Side-chain replacements in a minibinder against a Neisseria DUF3077 protein

The surface that the binder covers on this DUF3077 domain-containing protein from Neisseria is mostly helical, with a short loop, and mixes nonpolar side chains with charged and polar ones. The binder has 86 residues and two main helices. All structures, and every gain, loss or tie described here, are computational estimates rather than measurements.

Target sequence: MQSSNSIQIQAIQNQAQTVTIPLELANNAADACFYADRAAENLAAILDAAEILTDMAIDQHTFSLTVRKLIKAAKNEVETLAELHSFSLFRTAADLNDEIGSQIHSQTRGAK

Starting binder: DDDREEERRERAEQQAQRIIAHLIKKIRRILRRLLRDIRDDDGDGHDRRDSRRDLFKIVRELAKEIADILDYIQKVLDDLLDRKER

Co-folded model of the target and the binder:
């Protein structure tokens, strides 16, 4: 049996091909995609609420206090999306995608 | 006099609120592009490897653009609130 910390992924472009990647990389890439999608949804909801407030006839003080809180929450979600400095969610997913593509290209070249 | 100064203040606050509303709408358009790019990956048969790498760079750049606009809105809101505290 191969390492229990590895998984097999069937390549979508070629149904008969498989690639092998470390389980930790696959989990990190899945987490990266999940957290990115979640942060973008949260950001969208926060900005929807802020736009509703800008369209309402409310007093300036209430608008400024409420929208400021929403903008602070939105900045936190954006930092998740832009966190590429150490364990970037998008960098991890990009590394997985590059590894899959590299193995597929090697297998395709070898099949010739 | 005092009435004129209050009217100028009210116009400046209304203008700032309109600017904030415009910037929020701009961010929402950018965010719709970002959400589309994250979820609806291009599965139309092109080289996915290069498309995915470009996608992540595009998402990062859009997020940075959104963050810059949010920082500006925050500064405007802080200024509006500080004026009331005077």
């Amino acid at each position: 049996m191969q390492s229990s910390n590895s998984i097999q992924i069937q390549a979508i472009q070629n149904q008969a091909q498989t690639v092998t990647i470390p389980l930790e990389l696959a989990n990190n890439a899945a987490d990266a995609c999940f957290y990115a999608d979640r942060a973008a949804e949260n950001l969208a909801a926060i900005l929807d609420a802020a736009e509703i407030l800008t369209d309402m006839a409310i007093d300036q003080h209430t608008f400024s206090l409420t929208v400021r809180k929403l903008i602070k929450a939105a900045k936190n979600e954006v930092e998740t999306l832009a966190e590429l400095h150490s364990f970037s969610l998008f960098r991890t997913a990009a590394d997985l995608n590059d590894e899959i593509g590299s193995q597929i290209h090697s297998q395709t070249r070898g099949a010739k | 006099d005092d009435d004129r100064e209050e009217e100028r203040r009210e116009r400046a606050e209304q203008q700032a609120q309109r600017i904030i509303a415009h910037l929020i709408k701009k961010i929402r358009r950018i965010l719709r592009r970002l959400l589309r790019d994250i979820r609806d990956d291009d599965g139309d048969g092109h080289d996915r490897r290069d498309s995915r790498r470009d996608l992540f760079k595009i998402v990062r750049e859009l997020a940075k653009e959104i963050a810059d606009i949010l920082d500006y809105i925050q500064k405007v809101l802080d200024d509006l609130l500080d004026r009331k505290e005077r």

Each mutant is made from the best design so far, called the baseline, and compared with it. The starting binder has no reliably modelled position on the target.

Once F56D is introduced into the second helix, the binder is predicted to bind more tightly. A credible complex appears, with binder Asp56 just reaching target Phe90 and Arg91. So slight a contact hardly explains the gain, though the site may suit a compact side chain better than a bulky ring. F56D enters the baseline.

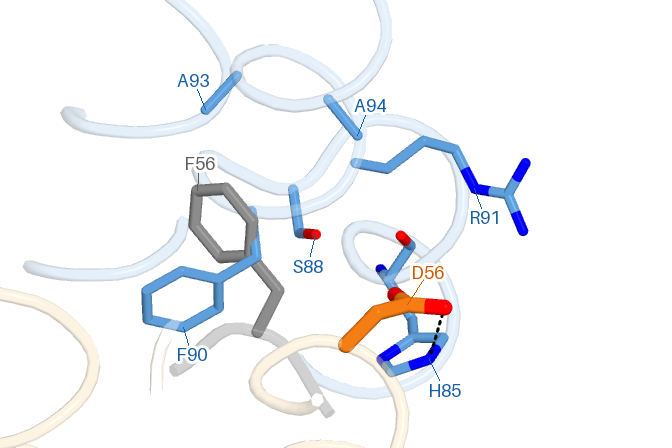
F56D near target Phe90 and Arg91, with the old side chain in gray, the new one in orange and target residues in blue. In every panel, a dashed line is a polar contact in that particular model; a bond that most other predictions lack is treated as absent in the text.

The prediction flags D56E as probably looser than the baseline. The light contact with target Phe90 and Arg91 gives way to an uncertain placement of the whole binder. Glutamate keeps the charge but adds a methylene, which points to length as the difficulty. Asp56 stays.

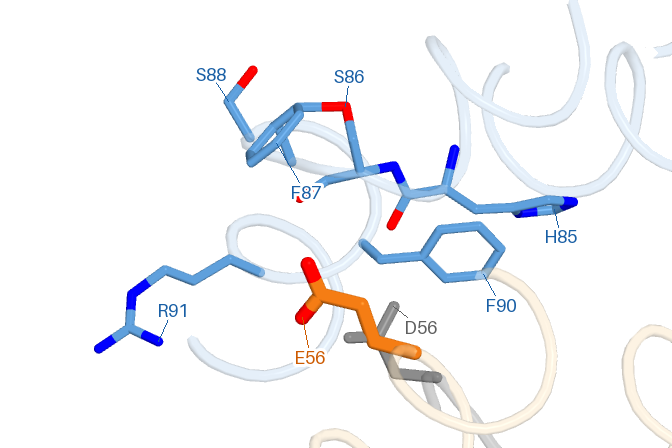
D56E near target Phe87, Phe90 and Arg91.

The E13K variant, altered in the first helix, is predicted to bind less avidly than the baseline. Binder Glu13 lies against target Gln60, whereas lysine yields no dependable complex. Reversing the charge apparently offers nothing here, despite the nearby target Asp59, and the mutant is dropped.

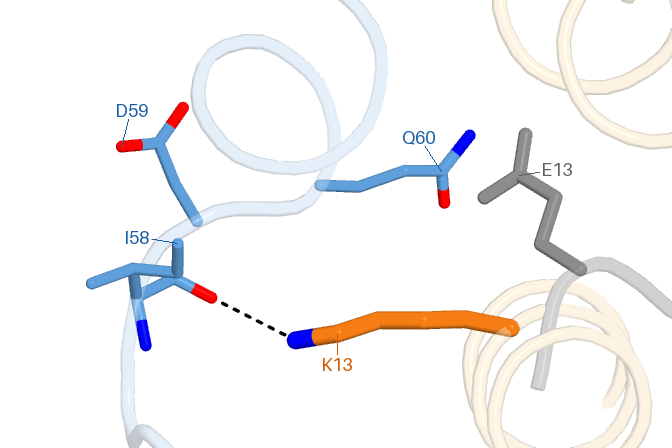
E13K beside target Ile58, Asp59 and Gln60.

After D37Y, the binder is expected to hold the target about as tightly as the baseline does. Neither aspartate nor tyrosine at this first-helix position makes a lasting contact, which probably explains why so different a side chain matters so little. The binder keeps Asp37.

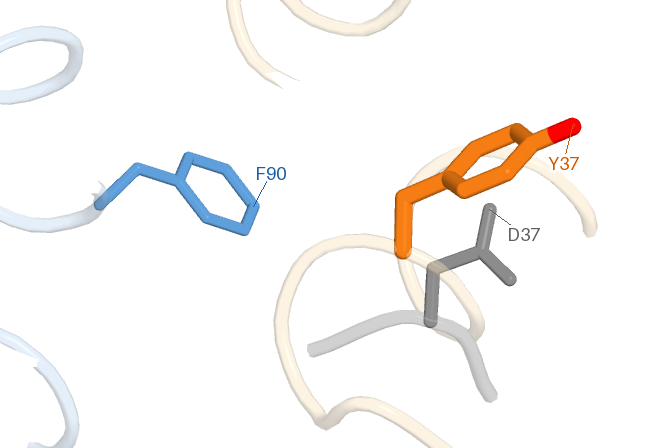
D37Y with target Phe90.

Our model suggests that L77E severely hinders recognition of the target. Leu77, in the binder's second helix, rests on target Ser64, Val67 and Arg68, and with glutamate the complex becomes uncertain. Burying a carboxylate against valine would plausibly cost more than any pairing with the arginine could repay. Leu77 is retained.

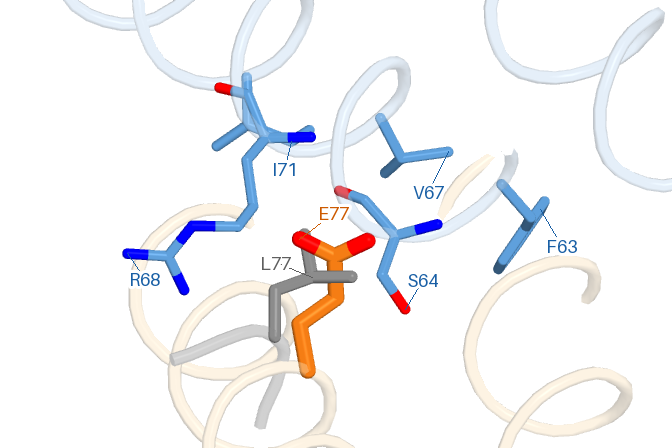
L77E beside target Ser64, Val67 and Arg68.

Once L70I is introduced, predicted binding becomes far weaker. Leu70 of the binder's second helix fits against target Ile71, Ala74 and Lys75, but its isomer gives no trustworthy placement. Isoleucine is similarly hydrophobic and branches closer to the backbone, so shape seems to matter here. Leu70 remains.

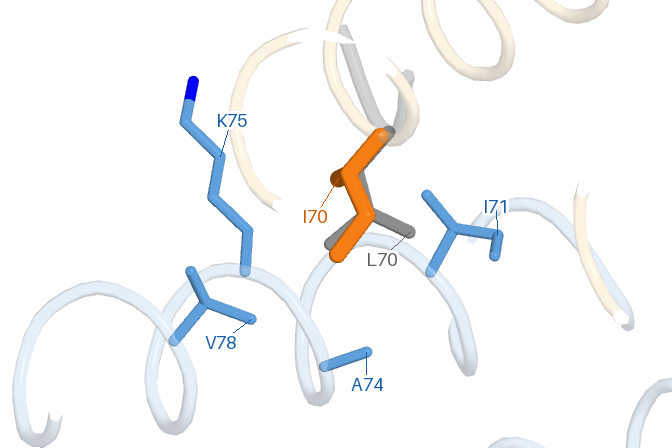
L70I beside target Ile71, Ala74 and Lys75.

The prediction flags K84Q, at the end of the second helix, as probably much tighter than the baseline. Binder Lys84 only grazes target His61, while glutamine settles against it. A neutral amide may lie along the histidine ring more readily than a longer, charged side chain. K84Q is carried forward.

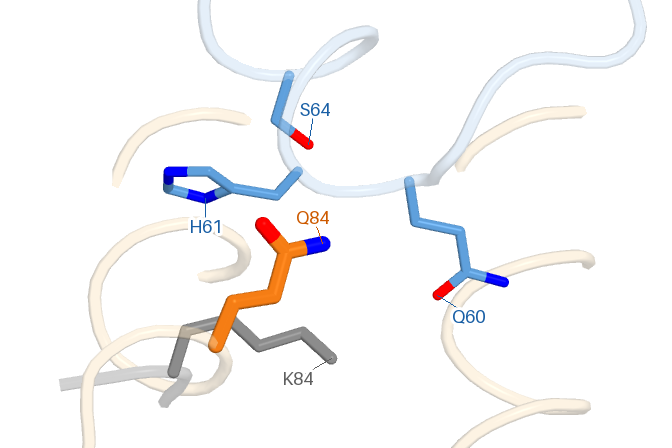
K84Q beside target Gln60, His61 and Ser64.

The Q74E variant is expected to bind about as well as the baseline. In the binder's second helix, Gln74 hydrogen-bonds to target Lys75, whereas glutamate forms salt bridges with both Arg68 and Lys75. Binder Ile38 also gains contact with target Ala36 and Asp37. These additions bring no clear benefit, perhaps because exposed ion pairs compete with water, so Gln74 stays.

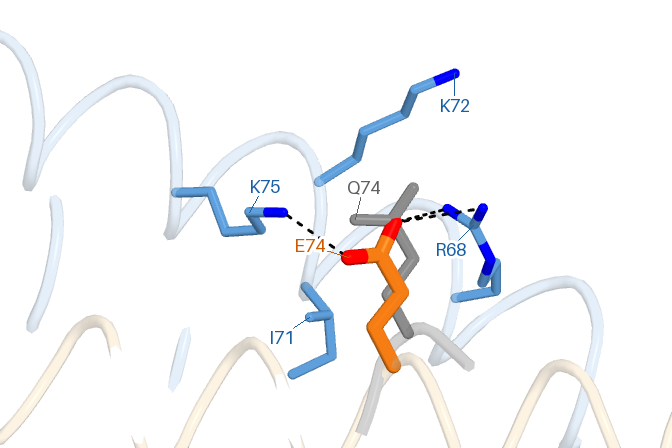
Q74E beside target Arg68 and Lys75.

After Q84A, the binder is predicted to hold the target more loosely than the baseline does. Alanine scarcely reaches target His61, against which glutamine sits closely. This suggests that the advantage over lysine depends on making that contact, beyond simply removing a charge. Gln84 is kept.

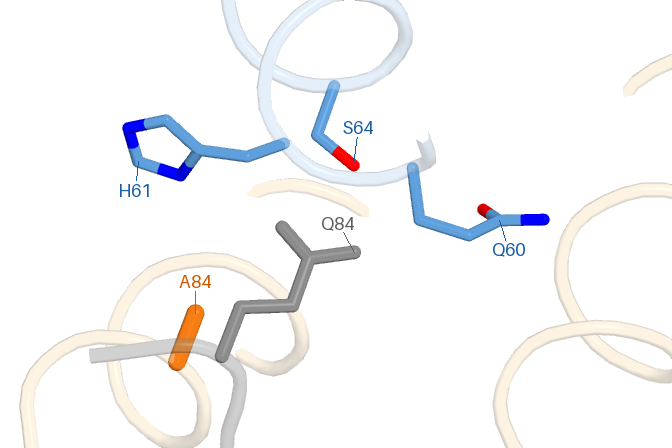
Q84A beside target Gln60 and His61.

Our model suggests that D71Q greatly hinders recognition. The salt bridge from Asp71, in the binder's second helix, to target Lys75 is reduced to a hydrogen bond. Charge pairing therefore appears important at this position, although glutamine's extra length could contribute. The baseline keeps Asp71.

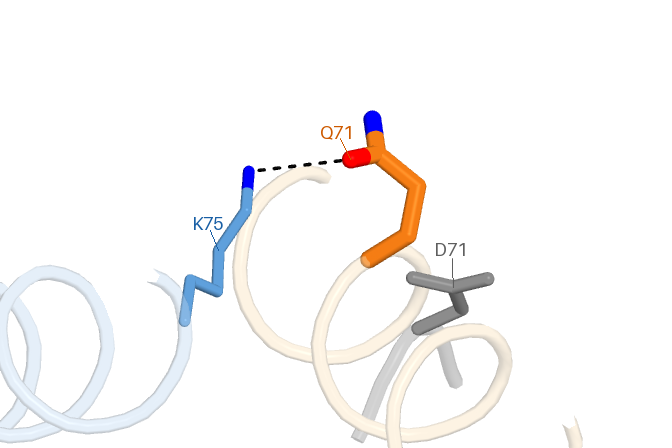
D71Q with target Lys75.

Once E13F is introduced, the binder is computed to bind more tightly. Glutamate touches only target Gln60, while the ring spreads across Asp59, Gln60 and Phe63. Elsewhere, binder Ile20 meets target Thr54, binder Leu77 reaches target Phe63, and binder Leu80 makes a backbone hydrogen bond to target Gln60, although binder Gln74 loses its bond to target Lys75. The ring probably covers nonpolar surface that neither glutamate nor lysine uses well. E13F joins the baseline.

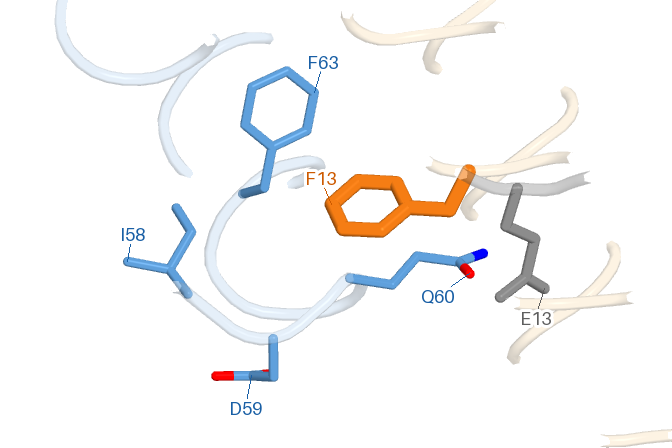
E13F beside target Asp59, Gln60 and Phe63.

The prediction flags D56Q as probably looser than the baseline. Binder Asp56 now lies against both target Phe90 and Arg91, and glutamine keeps only the Phe90 contact. As with glutamate, the longer side chain seems to fit less well, so Asp56 is retained.

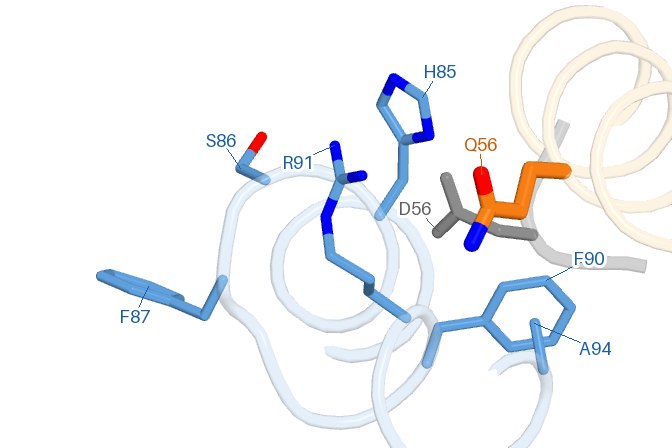
D56Q near target Phe90 and Arg91.

The L35V variant is predicted to bind about as avidly as the baseline. Leu35, in the binder's first helix, covers target Asp37 and Ala40, whereas valine only brushes Ala40. Binder Leu31 also loses contact with target Ala40, and binder Arg39 loses its salt bridge to target Glu41. The contacts do not explain the tie, though this end of the interface may be forgiving. Leu35 stays.

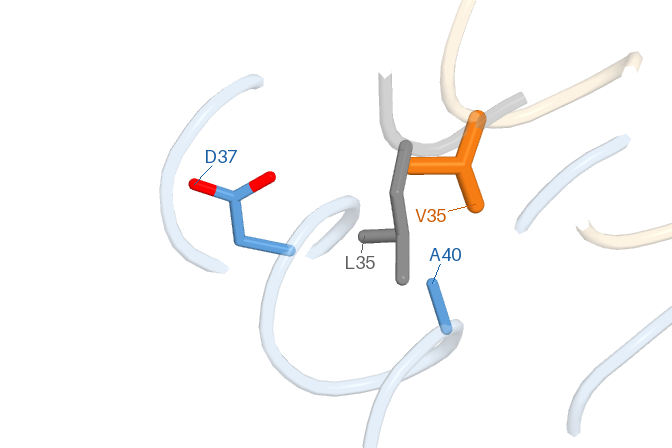
L35V beside target Asp37 and Ala40.

After F13Y, the binder is expected to hold on about as tightly as the baseline does. Tyrosine preserves the contacts with target Asp59, Gln60 and Phe63 and adds a hydrogen bond to the backbone of Ile58. The shared ring appears to supply the benefit, with the hydroxyl adding little. Phe13 remains.

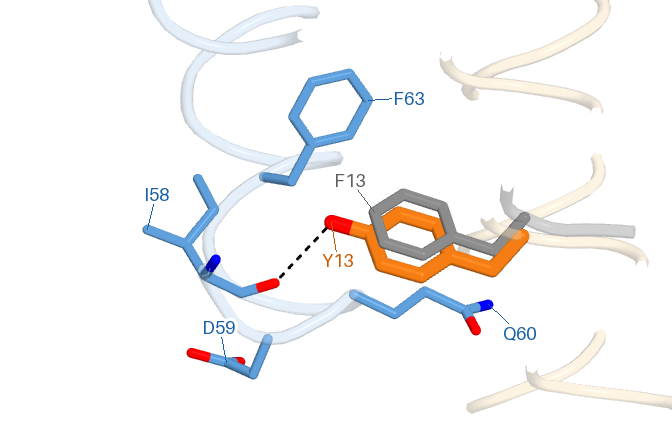
F13Y beside target Ile58, Asp59, Gln60 and Phe63.

Our model suggests that D56P has no clear effect on recognition. Proline keeps the binder's contact with target Phe90 and exchanges Arg91 for Ala94. A negative charge thus seems unnecessary: compact aspartate and proline are both tolerated, while the longer or bulkier residues fare worse. Asp56 is left in place.

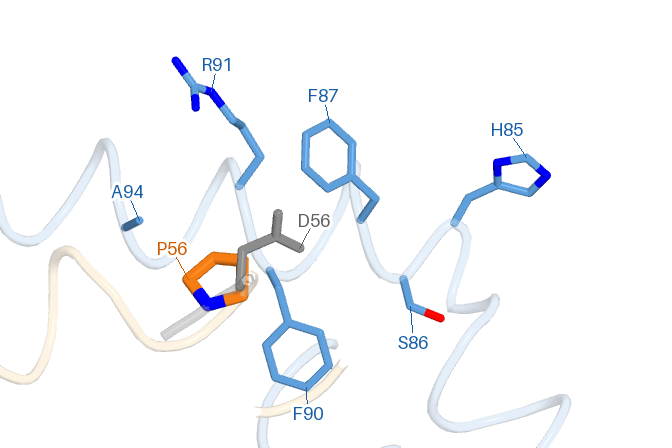
D56P near target Phe90, Arg91 and Ala94.

Once Q17K is introduced into the first helix, predicted binding becomes tighter. Binder Gln17 contacts only target Phe63. Lysine keeps that contact, adds Thr54 and hydrogen-bonds to the backbone of target Met56. Its long hydrocarbon stem probably provides packing while delivering the amino group to a loop carbonyl. Q17K is adopted.

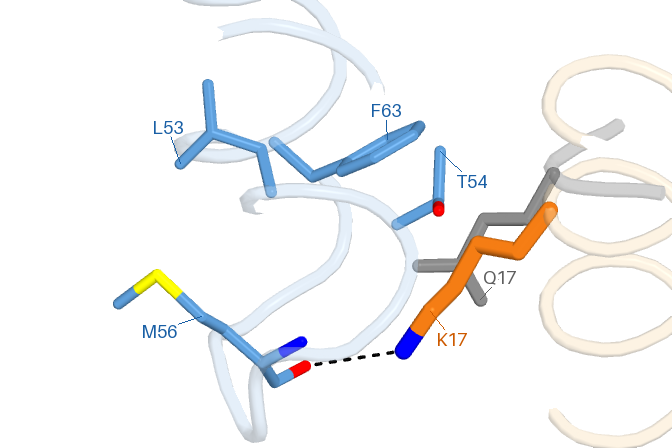
Q17K beside target Thr54, Met56 and Phe63.

The prediction flags R52K, in the binder's connecting loop, as probably indistinguishable from the baseline. Arginine touches target Asn97 and lysine has no persistent partner, while binder Leu80 gains packing against target Gln60. The loop contact may contribute little, or the gain may offset its loss. Arg52 is kept.

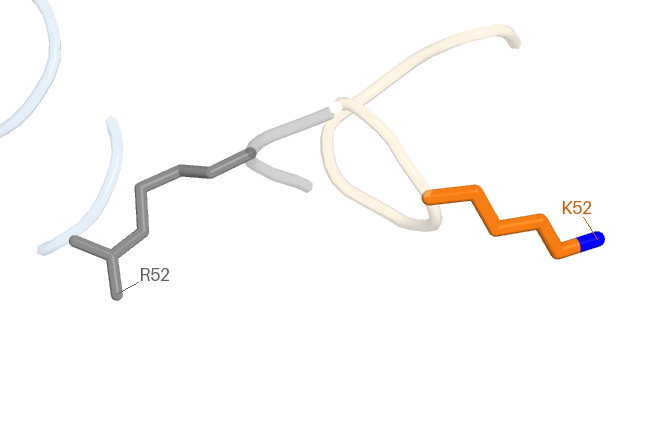
R52K, with the old binder overlaid on the new pose and no target residue close enough to draw.

The best design overall combines F56D, K84Q, E13F and Q17K. It is predicted to bind far better than the starting binder, and its interface is modelled with confidence.

Final binder: DDDREEERRERAFQQAKRIIAHLIKKIRRILRRLLRDIRDDDGDGHDRRDSRRDLDKIVRELAKEIADILDYIQKVLDDLLDRQER

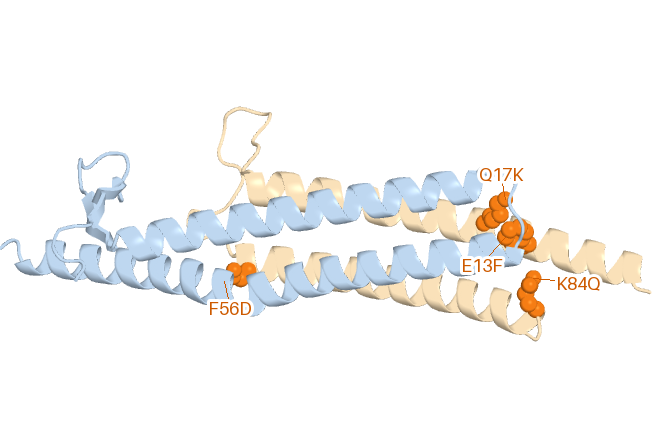
The final complex, with the target in pale blue, the binder in pale orange and side chains that differ from the start as orange spheres.

Against this target, the predictions favor a hydrophobic stripe along both binder helices. In the second helix, Leu70 covers target Ile71 and Ala74, and Leu77 covers target Phe63 and Val67; isoleucine at 70 and glutamate at 77 are best avoided. In the first helix, binder Ile20, Ile24, Ile27 and Leu31 follow the target from Thr54 to Ala40, although their importance is untested.

Around the target's loop and Phe63, the predictions favor an aromatic ring over a charged side chain at binder position 13, lysine at 17, and glutamine over lysine or alanine at 84, facing target His61. Binder position 71 appears to need an acid opposite target Lys75. Further modelled salt bridges, also untested, join binder Arg28 to target Asp48 and Glu51, binder Arg39 to target Asp37 and Glu41, and binder Asp78 to target Arg68.

Binder position 56 is not among the final model's contacts, yet it does best when compact, avoiding phenylalanine, glutamate and glutamine. Binder positions 35, 37 and 52 tolerate the replacements tried, and extra polar bonds from Glu74 or Tyr13 bring no predicted advantage.